Engineer: The target is the ethyl tert-butyl ether degradation protein EthD from Sordariales: MASDTLTFLYPNDSQAGYDMDYLIDKHMPMIQSRWNRSGLTSWAVTNFTPDPEGMPPVYAFAANLIWDKKESLSEALGGGDLDSIVNDMTDFNKKKPIILVGDTVGKTL

The starting nanobody, numbered sequentially along its chain, is: DVQLVESGGGLVQPGGSLRLSCAASGDISNILSLGWYRQAPGKQRELVATIYSDGKINYADSVKGRFTISRDNAKNTVYLQMNSLRPEDTAVYYCNAILLLRSRQIEWYWGQGTLVTVSS

The predicted pose of the binder on its target:
Amino acid sequence: MASDTLTFLYPNDSQAGYDMDYLIDKHMPMIQSRWNRSGLTSWAVTNFTPDPEGMPPVYAFAANLIWDKKESLSEALGGGDLDSIVNDMTDFNKKKPIILVGDTVGKTL
Amino acid sequence: DVQLVESGGGLVQPGGSLRLSCAASGDISNILSLGWYRQAPGKQRELVATIYSDGKINYADSVKGRFTISRDNAKNTVYLQMNSLRPEDTAVYYCNAILLLRSRQIEWYWGQGTLVTVSS
Repeated sequence: MASDTLTFLYPNDSQAGYDMDYLIDKHMPMIQSRWNRSGLTSWAVTNFTPDPEGMPPVYAFAANLIWDKKESLSEALGGGDLDSIVNDMTDFNKKKPIILVGDTVGKTL
Repeated sequence: DVQLVESGGGLVQPGGSLRLSCAASGDISNILSLGWYRQAPGKQRELVATIYSDGKINYADSVKGRFTISRDNAKNTVYLQMNSLRPEDTAVYYCNAILLLRSRQIEWYWGQGTLVTVSS
């Protein structure tokens, strides 16, 4: 069993943080709205936390996106929305995210 | 690594035509899409046309019927035929490639851009 996934890993930028309220309330709904037509079925965001002494994590957060059909991911990537999505969470001076393609090979039903 | 080199830009009068070329070289074994974007001064970069790996083509509404994208797989080159050019088509045109690397990362690459100026 496999469902196409994208994982975005956003670097921790020491000069500016990401707005998590904006991410959850605006950014992720915008992604859902744009990629629902390609078959995006779910998303999850993981915020990474500092160690007990306050050392910041290497990545600030991750977003995981799951499609229910294999070919749906290629439609999402090719539609011109990727550049807009990345720019919405980053500005000119921030590093772009690492974007990984995968399959979900195990989950709770 | 991947390199994209655009050519074919220039000055043309309204109603004229230009043909842009973008040659791709390097590790290009798994291209998900090749396309053209443009950026006018003071504006955000916008999609013009894209060819996907499955052969589907997408055009921005503003260029449909006037621009034609095509690809020569043997030369790893994508073309943009621009007809009936208007002053609002003035922009720097960028070639873009989206690849799935063997590391399973998605990377995208931009060319240096080629300037298209439409004026009398």

Analyst: All structures and binding effects here are model predictions, not experimental findings.

Engineer: Summarise the binding consequence of K56Y/R104P.

Analyst: Greatly reduced predicted binding. In the starting binder, CDR2's Lys56 forms a salt bridge with target Glu75, and CDR3's Arg104 makes a backbone hydrogen bond with target Val101. The variant cannot be placed reliably. Tyrosine removes a charge and proline lacks a backbone NH, so either could be responsible.

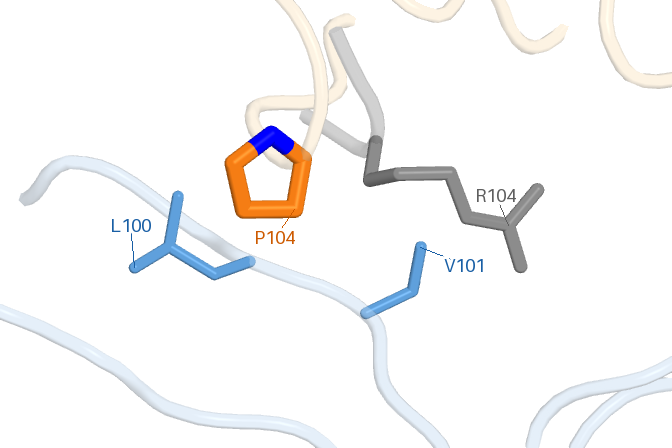
R104P beside target Leu100 and Val101, with the old side chain gray, the new one orange and target residues blue. Throughout, dashed lines are the polar contacts of just the one model drawn; only those that persist from model to model count as bonds in the text.

Engineer: How does Y52F/R104G compare with the running best, still the starting design?

Analyst: It matches it closely in predicted affinity. Binder Phe52 loses tyrosine's hydrogen bonds to the backbone of target Gly78 and Gly79, while binder Thr50 gains one to Gly78, perhaps compensating. Binder Gly104 keeps the bond to target Val101, which needs no side chain. Neither change is kept.

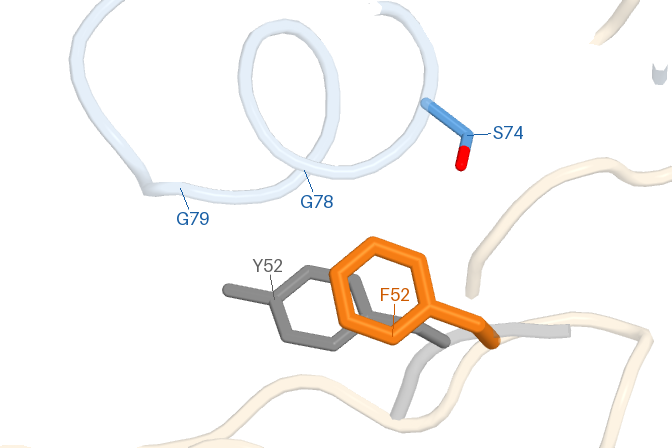
Y52F beside target Ser74, Gly78 and Gly79.

Engineer: What's the likely effect of Y52E/L100Y?

Analyst: A predicted loss in binding. Binder Tyr100 rests on target Val101 as leucine did. Binder Glu52 retains only packing against target Gly78. Phenylalanine gave up the same hydrogen bonds without evident cost, so glutamate's charge or the bulk of the new tyrosine may matter more.

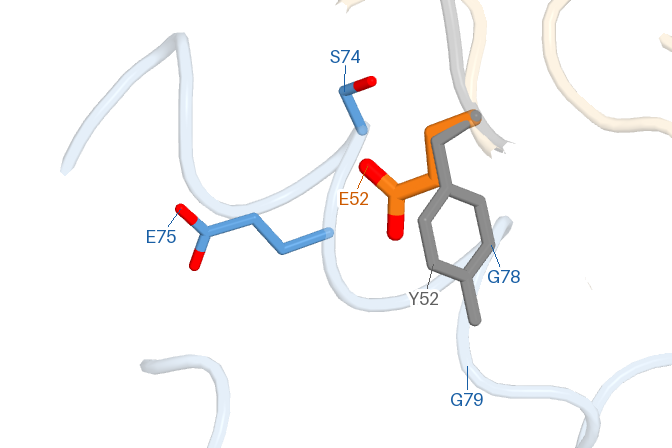
Y52E beside target Ser74, Glu75, Gly78 and Gly79.

Engineer: Summarise what Y52S/K56N/N58T/I106Y does to binding.

Analyst: Predicted binding drops sharply, with no dependable pose. Binder Ile106 had nestled against target Leu77, Ile99 and Val101, pairing its backbone with Ile99. Tyrosine may be too large there, but the binder also loses the Tyr52 ring and Lys56 charge, so the cause is unresolved.

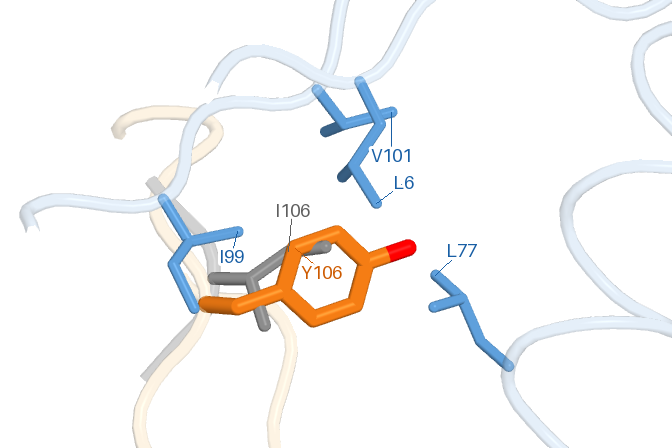
I106Y among target Leu6, Leu77, Ile99 and Val101.

Engineer: How does Q105D/E107I compare with the running best?

Analyst: It falls far short in predicted affinity. Binder Gln105 had lain against target Ile98 and Leu100, and binder Glu107 had paired with target Lys96. No convincing complex emerges. Putting a charge beside hydrophobic residues and a hydrophobic group beside lysine plausibly mismatches both sites.

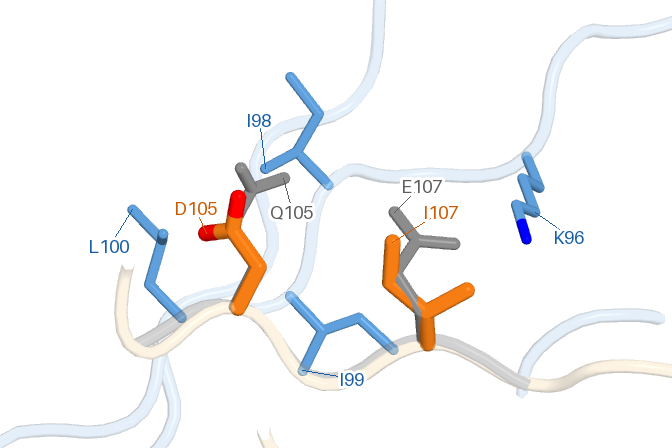
Q105D/E107I laid onto the earlier pose, beside target Lys96, Ile98, Ile99 and Leu100.

Engineer: What's the likely effect of I57M/Q105R?

Analyst: A predicted gain, making this the running best. Binder position 57 has no lasting target contact before or after. Binder Arg105 lies against target Leu100, whereas glutamine also reached target Ile98. Arginine's long hydrocarbon stem can cover a hydrophobic surface, but these contacts don't explain the gain.

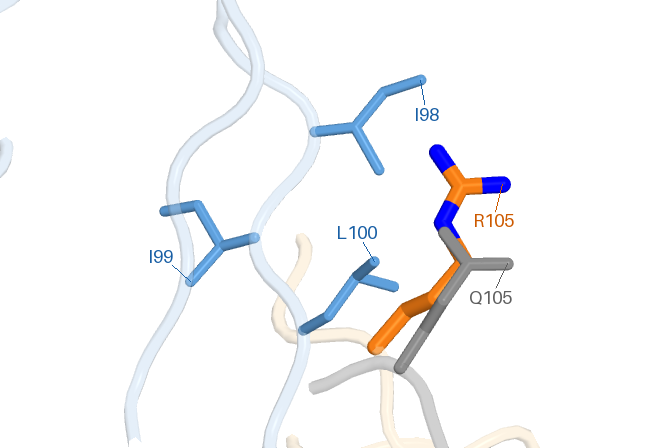
Q105R beside target Ile98, Ile99 and Leu100.

Engineer: Summarise the binding consequence of adding N30E/I98L.

Analyst: Enhanced predicted binding, and both changes carry forward. Binder position 30, in CDR1, makes no stable contact either way. In CDR3, Ile98 touched target Leu82, Asp83 and Val86; leucine touches only Leu82. However, binder Ile106 now reaches Leu82, and binder Trp108 packs against and hydrogen-bonds to Asp83, although its bond to target Lys96 goes. Leucine's different branching may let its neighbours settle against this helix.

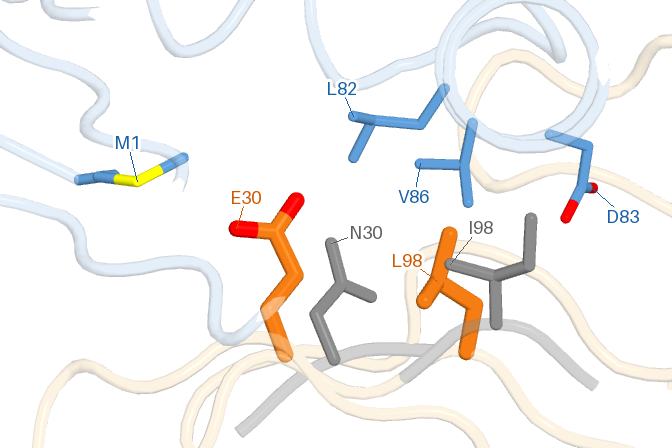
I98L/N30E with target Met1, Leu82, Asp83 and Val86.

Engineer: How does Y52S/R104L/I106L/W108Y compare with the running best?

Analyst: It falls far short in modelled affinity, and the binder shifts position. Its Trp108 covered target Asp83, Val86, Lys96 and Ile99; tyrosine merely grazes Asp83 and Lys96. Binder Leu106 loses target Leu82, and binder Ser52 only brushes target Gly78. CDR3's backbone bonds to the target strand survive, suggesting that they are insufficient without the surrounding packing.

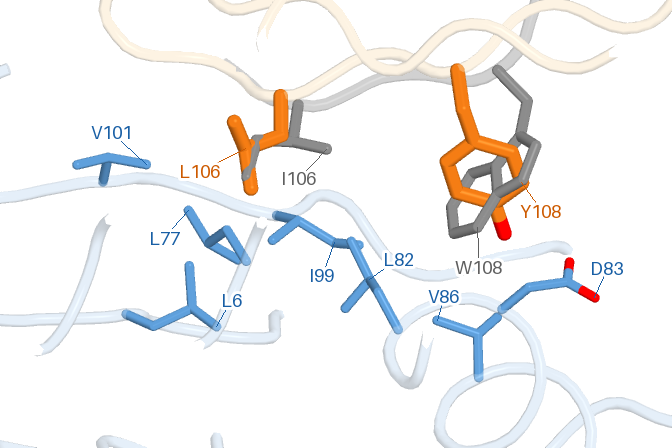
I106L/W108Y among target Leu77, Leu82, Asp83, Val86, Ile99 and Val101.

Engineer: What's the likely effect of Y52K/R104K?

Analyst: Weaker binding is expected. Binder Lys52 touches target Gly78 in place of Gly79 and Gly80, and binder Ser53 and Asp54 lose their hydrogen bonds to Gly78. Binder Lys104 keeps its backbone pairing but drops arginine's bond to target Ser3. Either loss could contribute.

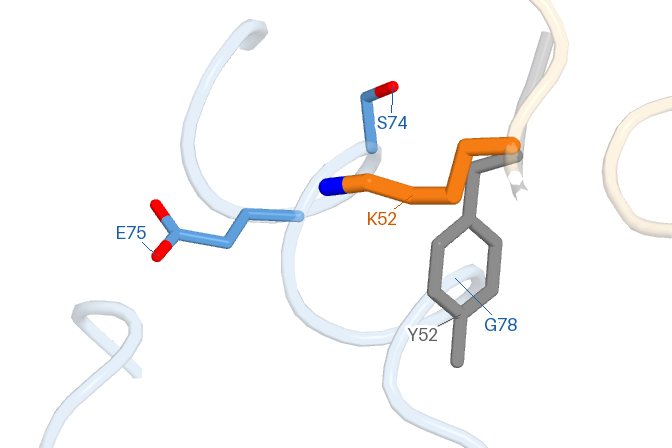
Y52K beside target Ser74, Glu75 and Gly78, with the old binder laid onto the new pose.

Engineer: Summarise the binding consequence of R105L/I106V.

Analyst: Essentially unaltered predicted binding, so the running best stands. Binder Leu105 still covers target Leu100. The smaller binder Val106 loses target Leu77, Leu82 and Val101 but keeps its packing and backbone bond with Ile99. Valine shares isoleucine's strand-favoring beta branch, which may be why it is tolerated.

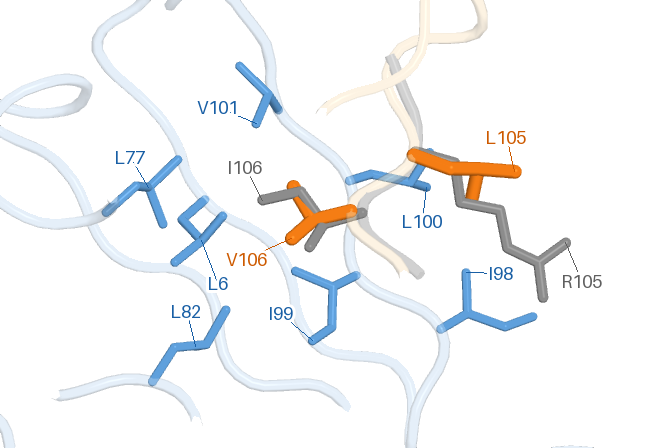
I106V/R105L with target Leu77, Leu82 and Ile98 through Val101.

Engineer: How does Y52H/L98F/L100V/R104K compare with the running best?

Analyst: Its computed affinity falls short. The shorter binder Val100 no longer reaches target Val101, binder Lys104 again misses target Ser3, and binder His52 keeps only target Gly80. Binder Phe98 gains packing against target Asp83 while binder Trp108 loses it, so the two rings may compete for room.

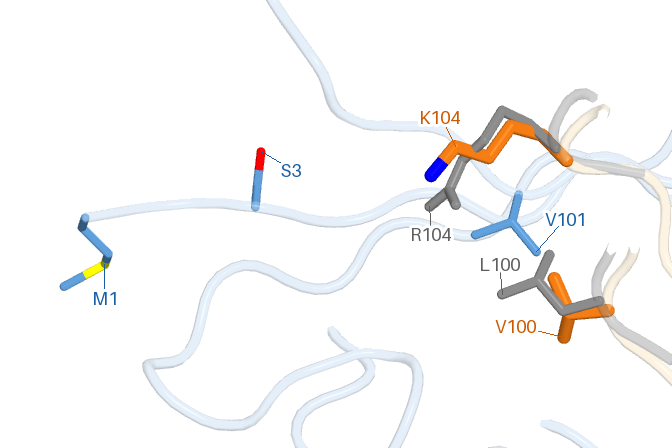
R104K/L100V with target Met1, Ser3 and Val101.

Engineer: What's the likely effect of D54S/K56R?

Analyst: No real change is predicted, and the pair is not adopted. Binder Ser54 keeps the backbone pairing with target Gly78 and adds another hydrogen bond there. Binder Arg56 bonds to target Gly79's backbone, where lysine had no persistent contact. Binder Ser53 and Tyr52 lose contacts with those glycines, possibly cancelling the gains.

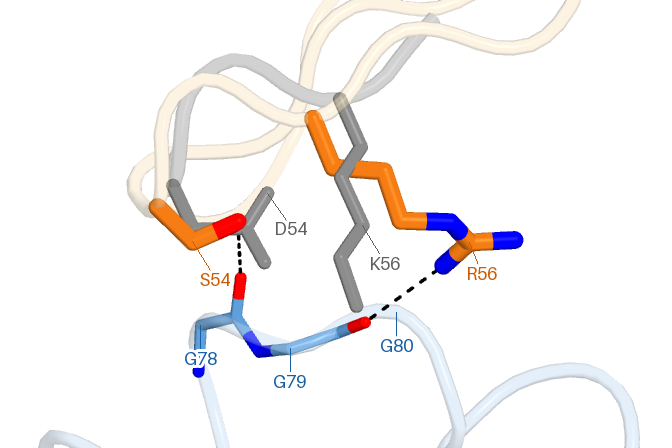
D54S/K56R beside target Gly78, Gly79 and Gly80.

Engineer: Summarise what L32M/S53Y/D54S/W108M does to binding.

Analyst: Much reduced predicted binding, with no trustworthy placement. Binder Leu32 had touched target Leu77, and binder Ser53 had bonded to target Gly78. Methionine can supply neither the broad ring of binder Trp108 nor its hydrogen bond to target Asp83. That is a plausible cause, though a bulky Tyr53 could also crowd CDR2.

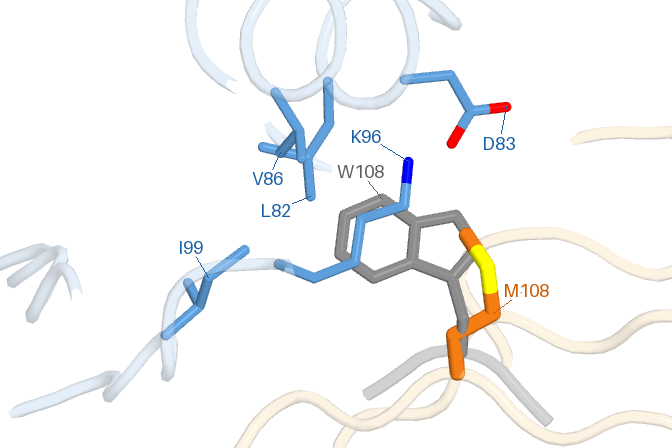
W108M among target Leu82, Asp83, Val86, Lys96 and Ile99.

Engineer: How does Y52T/I106V compare with the running best?

Analyst: It is a close match in predicted affinity and doesn't replace it. Binder Val106 again holds only target Ile99. The pose moves: binder Thr52 meets target Gly78, which binder Ser53 and Asp54 release. The framework may compensate, as its Tyr37 and Leu47 engage target Gly80 and its Arg45 forms a salt bridge with target Asp83.

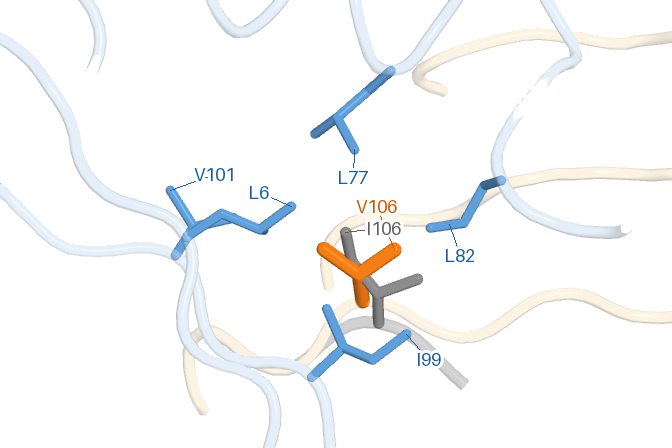
I106V among target Leu6, Leu77, Leu82, Ile99 and Val101.

Engineer: What's the likely effect of D54G/L98H?

Analyst: A predicted loss. Binder Gly54 keeps its backbone bond to target Gly78 but loses the packing. Binder His98 leaves target Leu82 to hydrogen-bond with Asp83, and binder Ile106 loses Leu82 too. New polar contacts apparently don't repay the lost hydrophobic ones, though glycine's flexibility might also contribute.

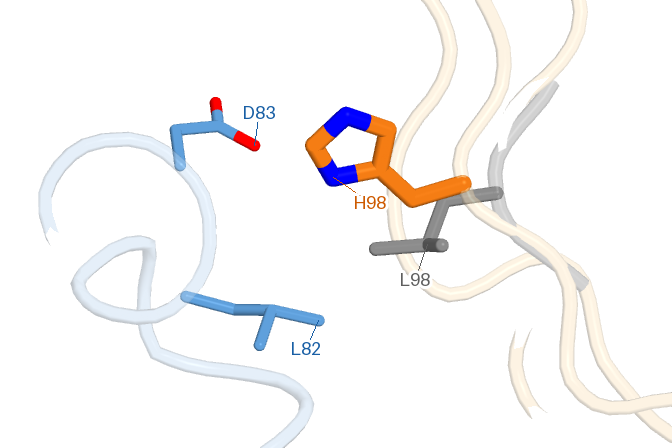
L98H beside target Leu82 and Asp83.

Engineer: Summarise the binding consequence of S33G/D54S/K56R/E107D.

Analyst: Enhanced predicted binding, making this the running best. Binder Ser54 again adds a bond to target Gly78, and binder Arg56 now forms a salt bridge with target Asp81 besides bonding to Gly79. Binder Tyr52 bonds to target Asp83, and binder Trp108 reaches target Leu82. D54S/K56R alone was neutral, so S33G or E107D presumably helps, perhaps by letting the loops adjust, since neither new residue holds onto the target.

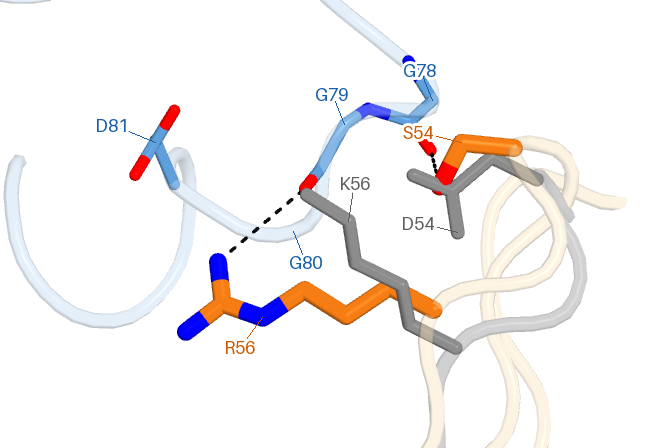
D54S/K56R beside target Gly78, Gly79, Gly80 and Asp81.

Engineer: How does S53E/S54D/L100S/I106L compare with the running best?

Analyst: It falls far short in predicted affinity, and its placement is uncertain. Serine removes the hydrophobic side chain that binder Leu100 laid on target Val101, and binder Leu106 alters the branching beside target Ile99. The new CDR2 acids might also be repelled by target Asp81. These possibilities cannot be separated.

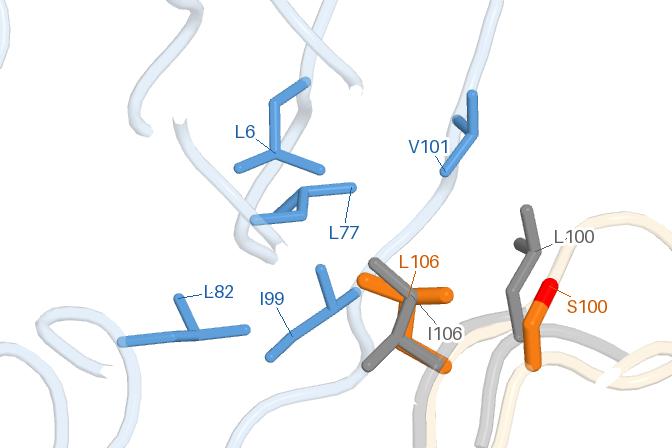
I106L/L100S among target Leu6, Leu77, Leu82, Ile99 and Val101.

Engineer: What's the likely effect of Y52E/R105K?

Analyst: A loss in modelled binding. Binder Glu52 stays against target Gly80 but loses tyrosine's bond to target Asp83, which may repel it. Binder Ser54 also lets go of target Gly78. On the target strand, binder Lys105 covers only Leu100, while arginine in the running best reaches Ile98 too.

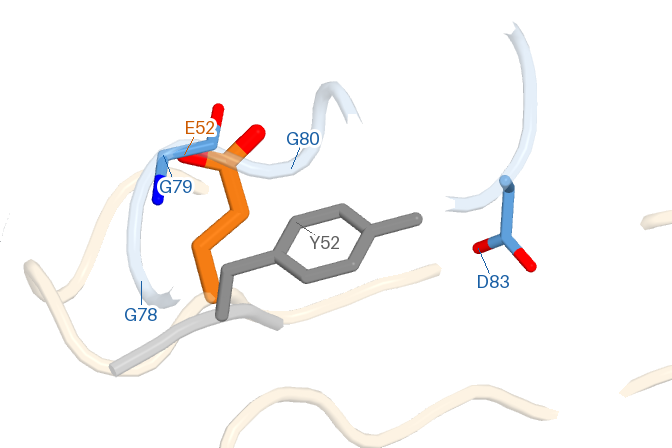
Y52E beside target Gly78, Gly79, Gly80 and Asp83.

Engineer: Summarise the binding consequence of R56H/W108Y.

Analyst: Reduced predicted binding. Binder His56, shorter and mostly uncharged, loses the salt bridge to target Asp81 and only skims Gly79. Binder Tyr108 still bonds to target Asp83 but no longer covers target Leu82, Val86 or Ile99, suggesting that tryptophan's breadth matters beyond its hydrogen bond.

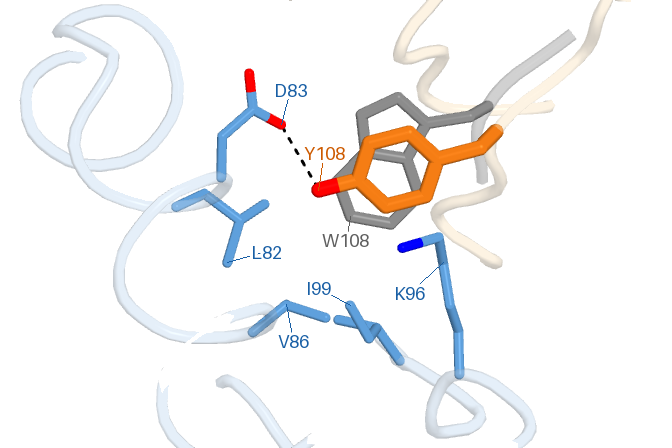
W108Y among target Leu82, Asp83, Val86, Lys96 and Ile99.

Engineer: Which design is best overall?

Analyst: The one carrying N30E/S33G/D54S/K56R/I57M/I98L/Q105R/E107D: DVQLVESGGGLVQPGGSLRLSCAASGDISEILGLGWYRQAPGKQRELVATIYSSGRMNYADSVKGRFTISRDNAKNTVYLQMNSLRPEDTAVYYCNALLLLRSRRIDWYWGQGTLVTVSS

It is predicted to bind far better than the start, with moderate confidence in the modelled interface.

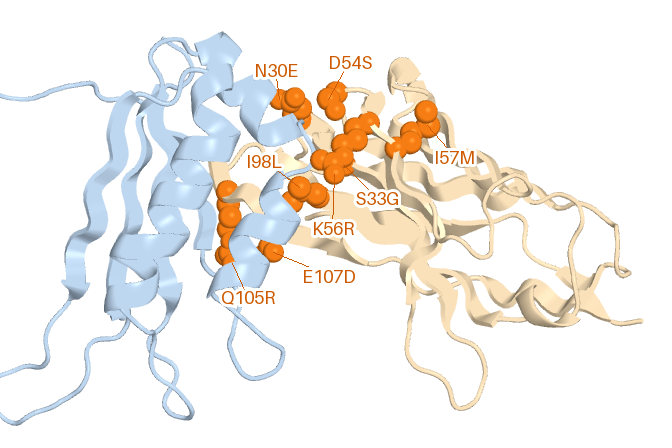
The final complex, with the target pale blue, the binder pale orange and side chains that differ from the start as orange spheres.

Engineer: What does this target want from a binder?

Analyst: The predictions favor a CDR3 whose backbone at positions 104 and 106 pairs with target Val101 and Ile99, surrounded by hydrophobic packing. That means a beta-branched isoleucine or valine at binder 106, and tryptophan at 108 spanning the target's helix and strand. Binder leucines at 98 and 100 cover target Leu82 and Val101, while a long side chain such as binder Arg105 lies over target Leu100.

In CDR2, they favor hydrogen bonds to the backbone of the target's glycine stretch and partners for its nearby acids: binder Ser54 for Gly78, Arg56 for Gly79 and Asp81, and Tyr52 for Asp83.

They disfavor binders with a charge at 52, proline at 104, leucine or tyrosine at 106, a shorter side chain at 100, or a smaller one at 108. Each of those came with other changes, so the individual warnings remain inferences.